Q: What surface does this antibody Fv cover on its target, an acyl carrier protein from Methylobacter?
Target: MTPQAEHHLTRDHIFTVMQAQLKKLADSYETIPEEIHWSDSIMTDLGFDSITVVELCCAVEEALQIKELPLNQWLNEQSEKDGERYTIASFVDLVLSANAPH
Starting Fv: VH: QVQLVQSGAEVKKPGSSVKVSCKASGGTFSLFEFSWVRQAPGQGLEWMGWISILMRATNYAQKFQGRVIITADESSNTAYMELNSLKSEDTAVYYCAKHAGSELKLTPGKKVGGLDIWGQGTMVTVSS VL: DIVLTQTPLSLPVSLGDQASISCRSSQSLVNRNGTNSLHWYLQKPGQSPKLLIYKVSNRASGVPDRFSGSGSGTDFTLKISRVEAEDLGVYFCSQDLKYMTVTFGAGTKLELK

The predicted pose of the binder on its target:
């Protein structure tokens, strides 16, 4: 028996929560792809604009009961990449690293 | 409440460059996305490119690829469009326009789409 | 590349007439969310374009209800039930189906006979 006051998140759990929040946000956007992949870009593959990225961040924070994701840090890191940027995987990794036990 | 004010008219020689500014007031600049659109005298609207301030991303129409550079300066709330290697065919009014959806409205409902706020336009004349 | 074809290019009217402007897209404009990414702008003489109708049929703030939009997929129509002098100008359809990209129709000039 353990009180789960701390959230020990895994990549798969964060991904599942993220898919749920994307579908809830789709009320304003009607639908999203039925299958979302780790390599999908939030921008180019899912078509999210700047305000929708902020809304997603807030929704994930609330659903996972975590405080302030470092969104600006992620945006800076992603903007400097060559190749695939703003991917689902990179956002999941942001959430995971922000909630690391250390 | 958002307003876009562009820099003044310019007269340029062929082969030179022009940089048009678009200063935003109101709203949250870092959430804005802009398009630059031009209109030659008596002609229609021609999309040149797009920028997301937040994502630090640009996309250009193929016609202008390699000649146009769209940038922004968050410290001055100003977007820029630079067009290089000017030709007489580049004589036009150049508009900046803000994409809808830069308001943080969390109420469910359809979001406004399209280019909802336009600058006043900047006449650029290219002549020898 | 998505091409928008407007007809007619010039539409002479008398005040009080009904006017109808067509926009046809080379590809379906239906988003994954079921909406159509087709918008209408009015450019009055000497002014910047202004958003008139967004996502086919939604009037922008301050747009009178004599303006209506309809259509889906590839065929879209803007109607003015009774043309007023302030409605004169050039009407453009526009699409932004693919995020980061915009195209415009060639425009329809609404002018007095």
């Amino acid at each position: 028996m353990t009180p789960q006051a701390e959230h020990h998140l895994t990549r798969d759990h964060i991904f599942t929560v993220m898919q749920a929040q994307l579908k809830k946000l789709a009320d304003s956007y009607e639908t999203i792809p039925e299958e979302i992949h780790w390599s999908d870009s939030i921008m180019t593959d899912l078509g999210f604009d700047s305000i929708t990225v902020v809304e997603l961040c807030c929704a994930v924070e609330e659903a996972l009961q975590i405080k302030e994701l470092p969104l600006n840090q992620w945006l800076n890191e992603q903007s400097e990449k060559d190749g695939e940027r703003y991917t689902i995987a990179s956002f999941v990794d942001l959430v995971l690293s922000a909630n690391a036990p250390h | 409440q958002v307003q876009l004010v562009q820099s003044g008219a310019e007269v340029k020689k062929p082969g030179s460059s022009v940089k048009v500014s678009c200063k935003a007031s109101g709203g949250t600049f870092s959430l804005f996305e802009f398009s630059w659109v031009r209109q030659a005298p008596g002609q229609g609207l021609e999309w040149m490119g797009w920028i997301s301030i937040l994502m630090r991303a640009t996309n250009y129409a193929q016609k202008f690829q390699g000649r146009v550079i769209i940038t922004a300066d968050e410290s001055s709330n100003t977007a820029y469009m630079e067009l290089n290697s000017l030709k007489s065919e580049d004589t036009a009014v150049y508009y900046c326009a803000k994409h809808a959806g830069s308001e943080l409205k969390l109420t469910p409902g359809k979001k406004v789409g399209g280019l909802d706020i336009w600058g006043q336009g900047t006449m650029v004349t290219v002549s020898s | 590349d998505i091409v928008l074809t407007q007809t007619p290019l010039s539409l002479p009217v008398s005040l009080g007439d009904q006017a109808s402007i067509s926009c046809r897209s080379s590809q379906s404009l239906v988003n994954r969310n079921g909406t159509n990414s087709l918008h209408w702008y009015l450019q009055k003489p000497g002014q910047s374009p202004k958003l008139l109708i967004y996502k086919v049929s939604n009037r922008a703030s301050g747009v009178p209800d004599r303006f209506s939009g309809s259509g889906s997929g590839t065929d879209f129509t803007l109607k003015i039930s009774r043309v007023e002098a302030e409605d004169l100008g050039v009407y453009f359809c526009s699409q932004d189906l693919k995020y980061m990209t915009v195209t415009f129709g060639a425009g329809t000039k609404l002018e007095l006979k």

A: It covers acidic loops and neighbouring helices with several hydrophobic side chains. These structures and outcomes are all model predictions, so experiments might show something different. H: and L: mark the binder's heavy and light chains, each numbered sequentially; unprefixed residues are the target's. Each mutant is compared with the parent, the best design so far.

Q: H:Gly101 in CDR-H3 grazes Asp49 and Ile51. With histidine in its place, how does binding compare?

A: It is predicted to be comparable, so the parent stays. Histidine rests against Ile51, apparently adding little.

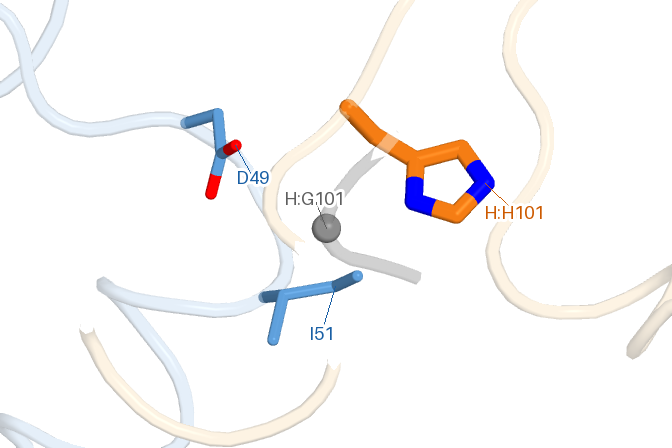
Histidine in place of H:Gly101 near Asp49 and Ile51, with the old residue gray, the new orange and the target blue. Each close-up shows one of several predicted models, with close polar atoms joined by dashes; the text counts only contacts that most of the models share.

Q: H:Leu31 brushes Ser50 and Val54, while L:Gly34 has no steady contact. How would you classify glycine in place of H:Leu31 plus methionine in place of L:Gly34?

A: Detrimental to predicted affinity. No reliable binding arrangement emerges, and either swap could be responsible.

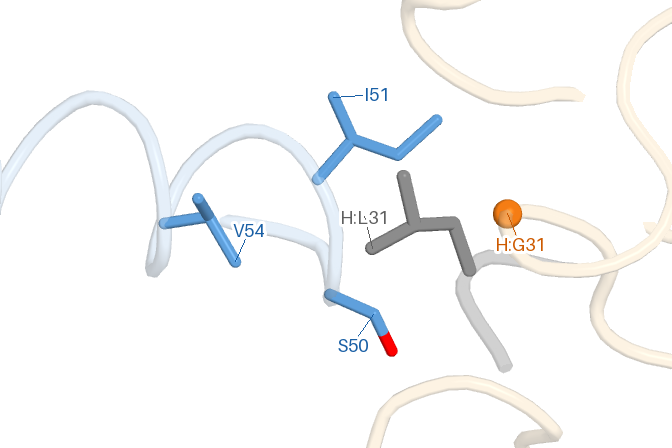
Glycine in place of H:Leu31, near Ser50, Ile51 and Val54.

Q: H:Glu33 in CDR-H1 touches Asp49 and hydrogen-bonds to Ser50's side chain and backbone. Does histidine in its place make association less stable?

A: Yes, in the model, and the mutant's placement is uncertain. Histidine probably cannot reproduce the carboxylate's hold on Ser50.

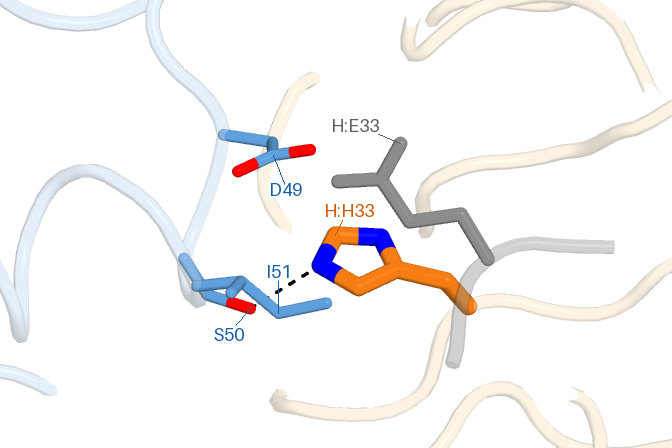
Histidine in place of H:Glu33, near Asp49, Ser50 and Ile51.

Q: H:Arg56 hydrogen-bonds to Asn76 and touches Ser79; H:Lys111 lies against Tyr29. Does tyrosine in place of H:Arg56, with glutamate in place of H:Lys111, favour binding?

A: The pair is predicted to disfavour it, and gives no dependable structure. Losing positive charge may hurt against this acidic target, but the swaps' effects cannot be separated.

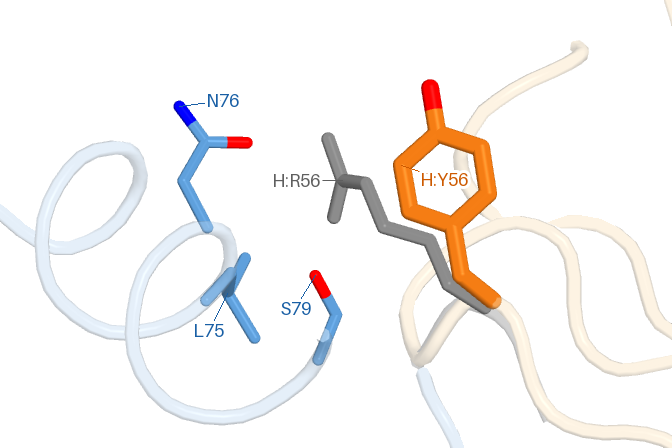
Tyrosine in place of H:Arg56, overlaid on the parent's pose near Leu75, Asn76 and Ser79.

Q: L:Arg32 in CDR-L1 rests on Pro33. How does a mutant with lysine in its place compare?

A: It is predicted to bind better and becomes the parent. Lysine only skims Asp45, while H:Arg56 gains contact with Leu75. These small changes do not clearly explain the improvement.

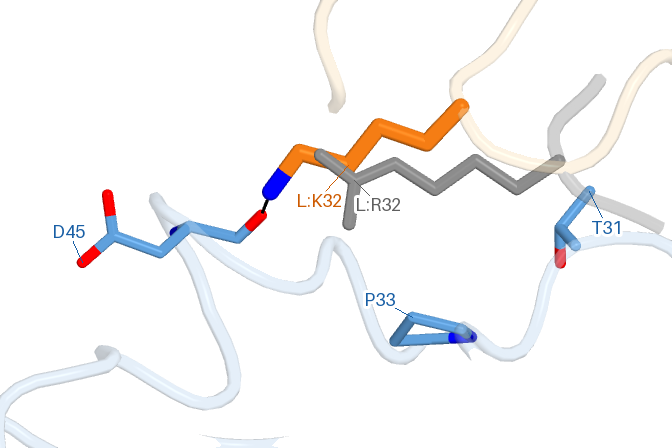
Lysine in place of L:Arg32, near Thr31, Pro33 and Asp45.

Q: H:Lys111 now touches Tyr29 and forms a salt bridge with Asp49. Is tyrosine in its place enhancing, neutral or detrimental?

A: Detrimental, by prediction. Tyrosine scarcely reaches Tyr29, and L:Met100 loses contact with Met43. H:Ser102 gains a hydrogen bond to Asp49, which probably fails to make up for the salt bridge.

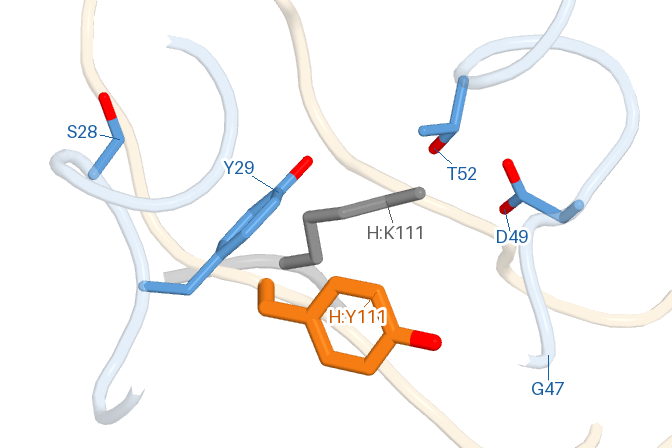
Tyrosine in place of H:Lys111, near Tyr29 and Asp49.

Q: L:Asn33 sits against Glu30. Does aspartate in its place destabilise the complex?

A: Yes, predicted stability falls sharply, with no trustworthy pose. The residues are similar in shape, so repulsion from Glu30 is a likely cause.

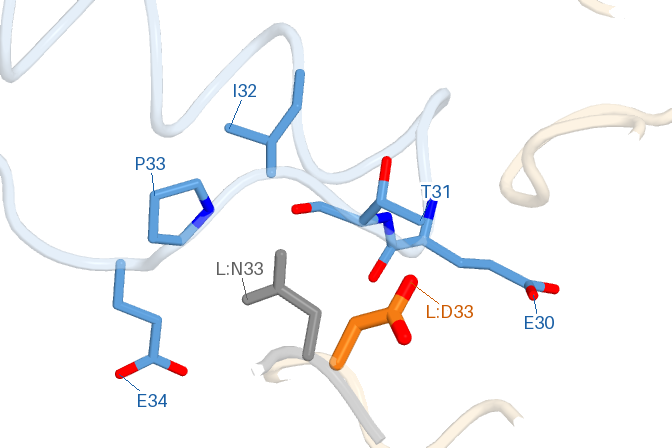
Aspartate in place of L:Asn33, overlaid on the parent's pose near Glu30, Thr31 and Glu34.

Q: H:Met55 in CDR-H2 contacts Met43, Val53 and Tyr86, and its backbone hydrogen-bonds to Tyr86. L:Lys32 skims Asp45. Is binding favoured by tryptophan in place of H:Met55 plus histidine in place of L:Lys32?

A: Strongly favoured in the predictions, and both swaps enter the parent. Tryptophan keeps methionine's contacts, adds Ile42, Phe48, Trp74 and Leu75, and hydrogen-bonds to Phe48's backbone. Histidine touches Thr31 and Ile32, its backbone bonding to Thr31. H:Glu33 gains packing against Ser50, while H:Leu54 loses Val53 and L:Met100 loses Met43. The indole plausibly fills a hydrophobic pocket better, though this mutant alone cannot assign the credit.

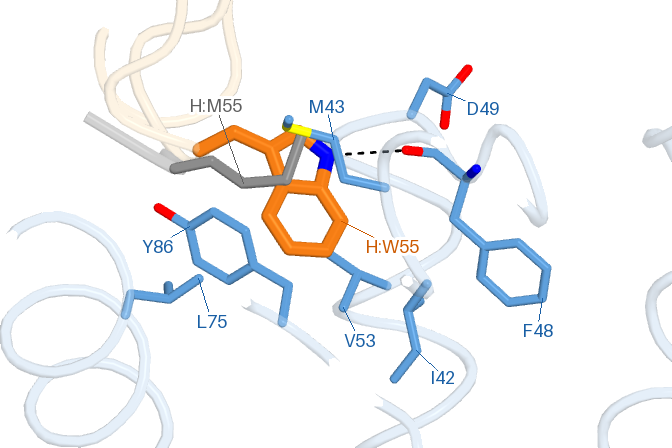
Tryptophan in place of H:Met55, among Ile42, Met43, Phe48, Val53, Leu75 and Tyr86.

Q: Here H:Arg56 hydrogen-bonds to Asn72 and Asn76 and lies against Leu75 and Ser79. With just tyrosine in its place, how does the binder compare?

A: It is expected to bind far worse. Tyrosine touches Leu75, Asn76 and Ser79 but makes no hydrogen bonds. H:Glu33 gains contact with Asp49, while H:Trp55 loses Trp74. Packing alone seems a poor substitute for arginine's polar bonds to this helix.

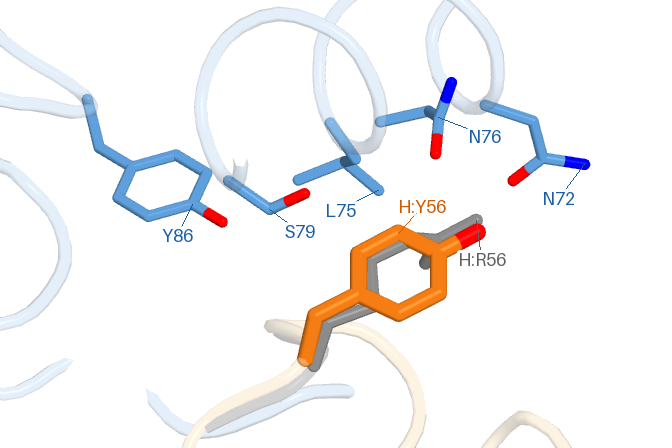
Tyrosine in place of H:Arg56, near Asn72, Leu75, Asn76 and Ser79.

Q: L:His32 contacts Thr31 and Ile32. How would you classify arginine in its place?

A: Enhancing for predicted affinity, so this becomes the parent. Arginine makes a backbone-to-backbone hydrogen bond with Glu30, bonds to Ile32's backbone and rests on Pro33. Its reach may suit the loop in this setting, although lysine outdid it in the starting design.

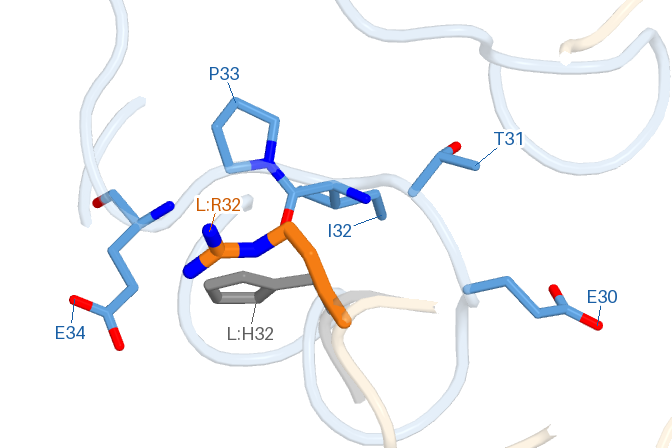
Arginine in place of L:His32, near Glu30, Ile32 and Pro33.

Q: With L:Arg32 holding that loop and H:Lys111 against Tyr29, do leucine in place of H:Lys111 and valine in place of L:Arg32 make association less stable?

A: Yes, far less stable as modelled, and no convincing complex forms. Trading positive side chains for hydrophobic ones probably suits this acidic loop poorly, but neither swap can be singled out.

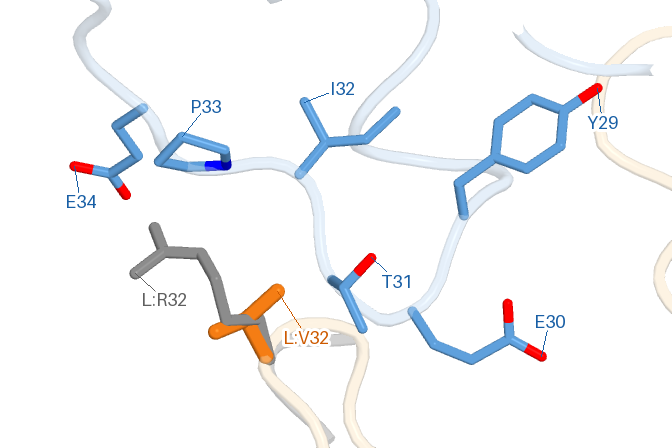
Valine in place of L:Arg32, overlaid on the parent's pose near Glu30, Ile32 and Pro33.

Q: H:Ser52 in CDR-H2 hydrogen-bonds to Ser50. Does lysine in its place favour or disfavour binding?

A: It heavily disfavours predicted binding. Lysine merely brushes Met43, and the binder shifts. H:Leu31 gains contact with Ser50, but H:Glu33 loses its packing there, H:Trp55 its bond to Phe48, and H:Leu104 its contact with Val54. Lysine is probably too long for the space.

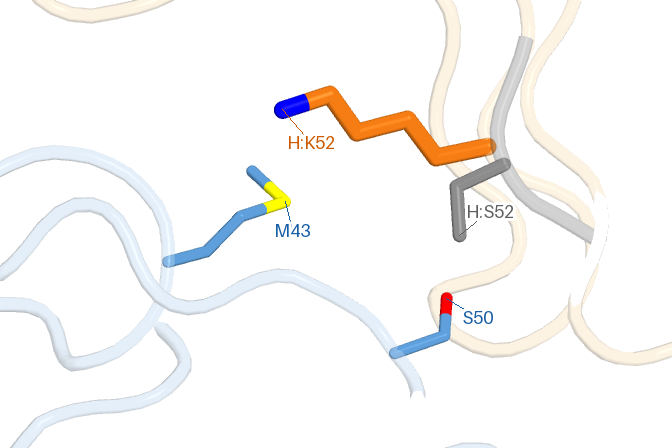
Lysine in place of H:Ser52, near Met43 and Ser50.

Q: H:Trp55 occupies the pocket around Met43, Phe48 and Tyr86. How does binding compare with glycine in its place?

A: It is computed to be far worse, and the binder cannot be placed reliably. Without a side chain, the pocket presumably goes unfilled.

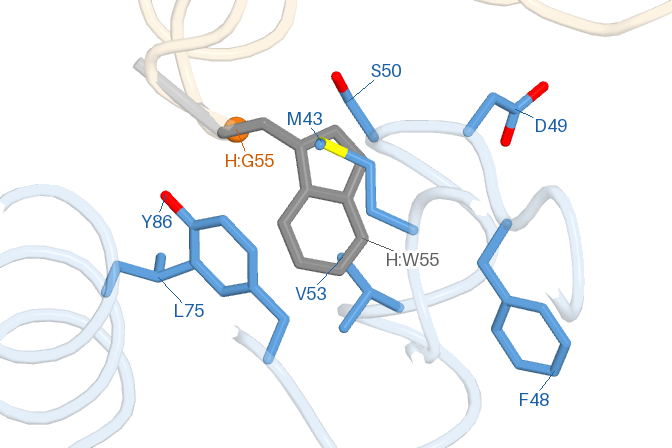
Glycine in place of H:Trp55, overlaid on the parent's pose near Met43, Phe48, Val53 and Tyr86.

Q: H:Leu31 in CDR-H1 now leans on Ile51. Is serine in its place enhancing, neutral or detrimental?

A: Severely detrimental to predicted affinity, leaving the pose unresolved. A small polar residue probably forfeits useful hydrophobic contact, which also fits the earlier mutant carrying glycine here.

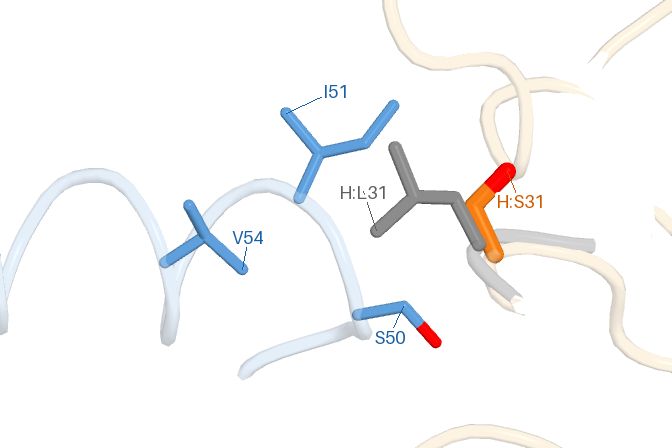
Serine in place of H:Leu31, near Ser50, Ile51 and Val54.

Q: H:Trp55 reaches Ile42 and Trp74 in its pocket. Does tyrosine in its place weaken association?

A: Yes, greatly, according to the model. Tyrosine keeps the hydrogen bonds and much of the packing, and both it and H:Glu33 pick up Asp49, but it misses Ile42 and Trp74. H:Arg56 also loses Leu75, and H:Leu104 loses Val54. The pocket seems to need the larger indole.

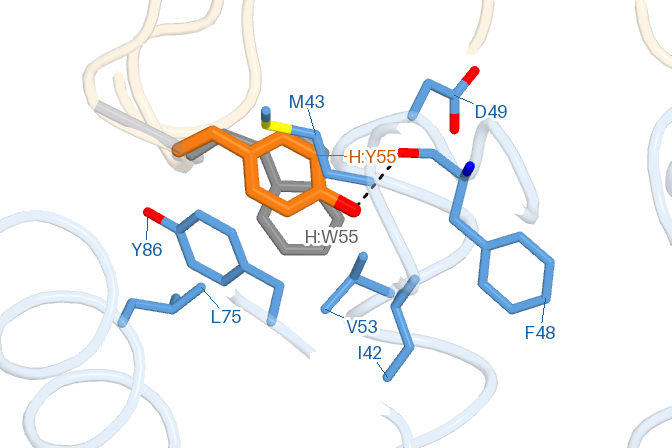
Tyrosine in place of H:Trp55, among Ile42, Met43, Phe48, Asp49 and Tyr86.

Q: L:Tyr99 in CDR-L3 covers Gly47, Phe48 and Asp49 and hydrogen-bonds to Phe48's backbone. Does asparagine in its place favour binding?

A: It strongly disfavours binding in the predictions. Asparagine bonds to Gly47's backbone but loses the packing, suggesting that the ring's coverage of this loop matters.

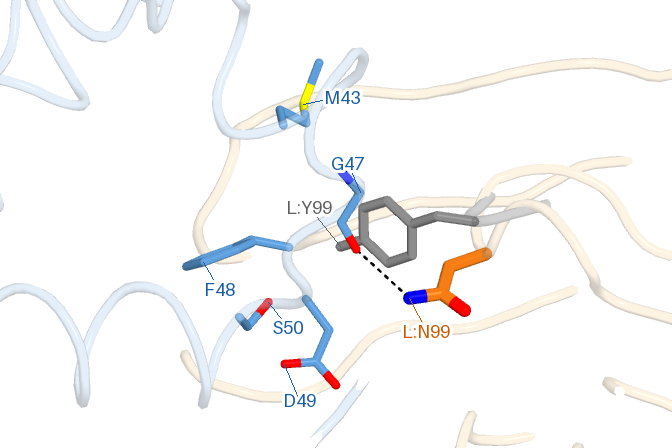
Asparagine in place of L:Tyr99, near Gly47, Phe48 and Asp49.

Q: Which design is best overall?

A: The parent carrying H:Trp55 and the restored L:Arg32: VH: QVQLVQSGAEVKKPGSSVKVSCKASGGTFSLFEFSWVRQAPGQGLEWMGWISILWRATNYAQKFQGRVIITADESSNTAYMELNSLKSEDTAVYYCAKHAGSELKLTPGKKVGGLDIWGQGTMVTVSS VL: DIVLTQTPLSLPVSLGDQASISCRSSQSLVNRNGTNSLHWYLQKPGQSPKLLIYKVSNRASGVPDRFSGSGSGTDFTLKISRVEAEDLGVYFCSQDLKYMTVTFGAGTKLELK

Its only difference from the start is tryptophan in place of H:Met55, so that swap accounts for its far better predicted binding. Its interface is modelled with confidence.

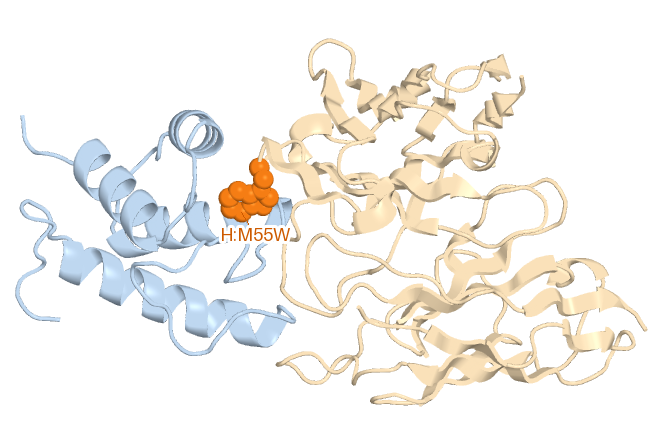
The final complex, with the target pale blue, the binder pale orange and tryptophan in place of H:Met55 as orange spheres.

Q: What does this target want from a binder?

A: The predictions favour tryptophan at H:55, filling the hydrophobic pocket and bonding to Phe48's backbone. Around it, they favour H:Glu33 and a small H:Ser52 for hydrogen bonds to Ser50, hydrophobic H:Leu31 beside Ile51, H:Arg56 reaching Asn76, and aromatic L:Tyr99 across Gly47 to Asp49. Near the acidic loops they prefer lysine at H:111, a long positive side chain at L:32 and neutral asparagine at L:33. They argue against adding negative charge beside Glu30, crowding Ser50, replacing charged contacts with packing alone, or shrinking the side chains at H:31, H:55 and L:99.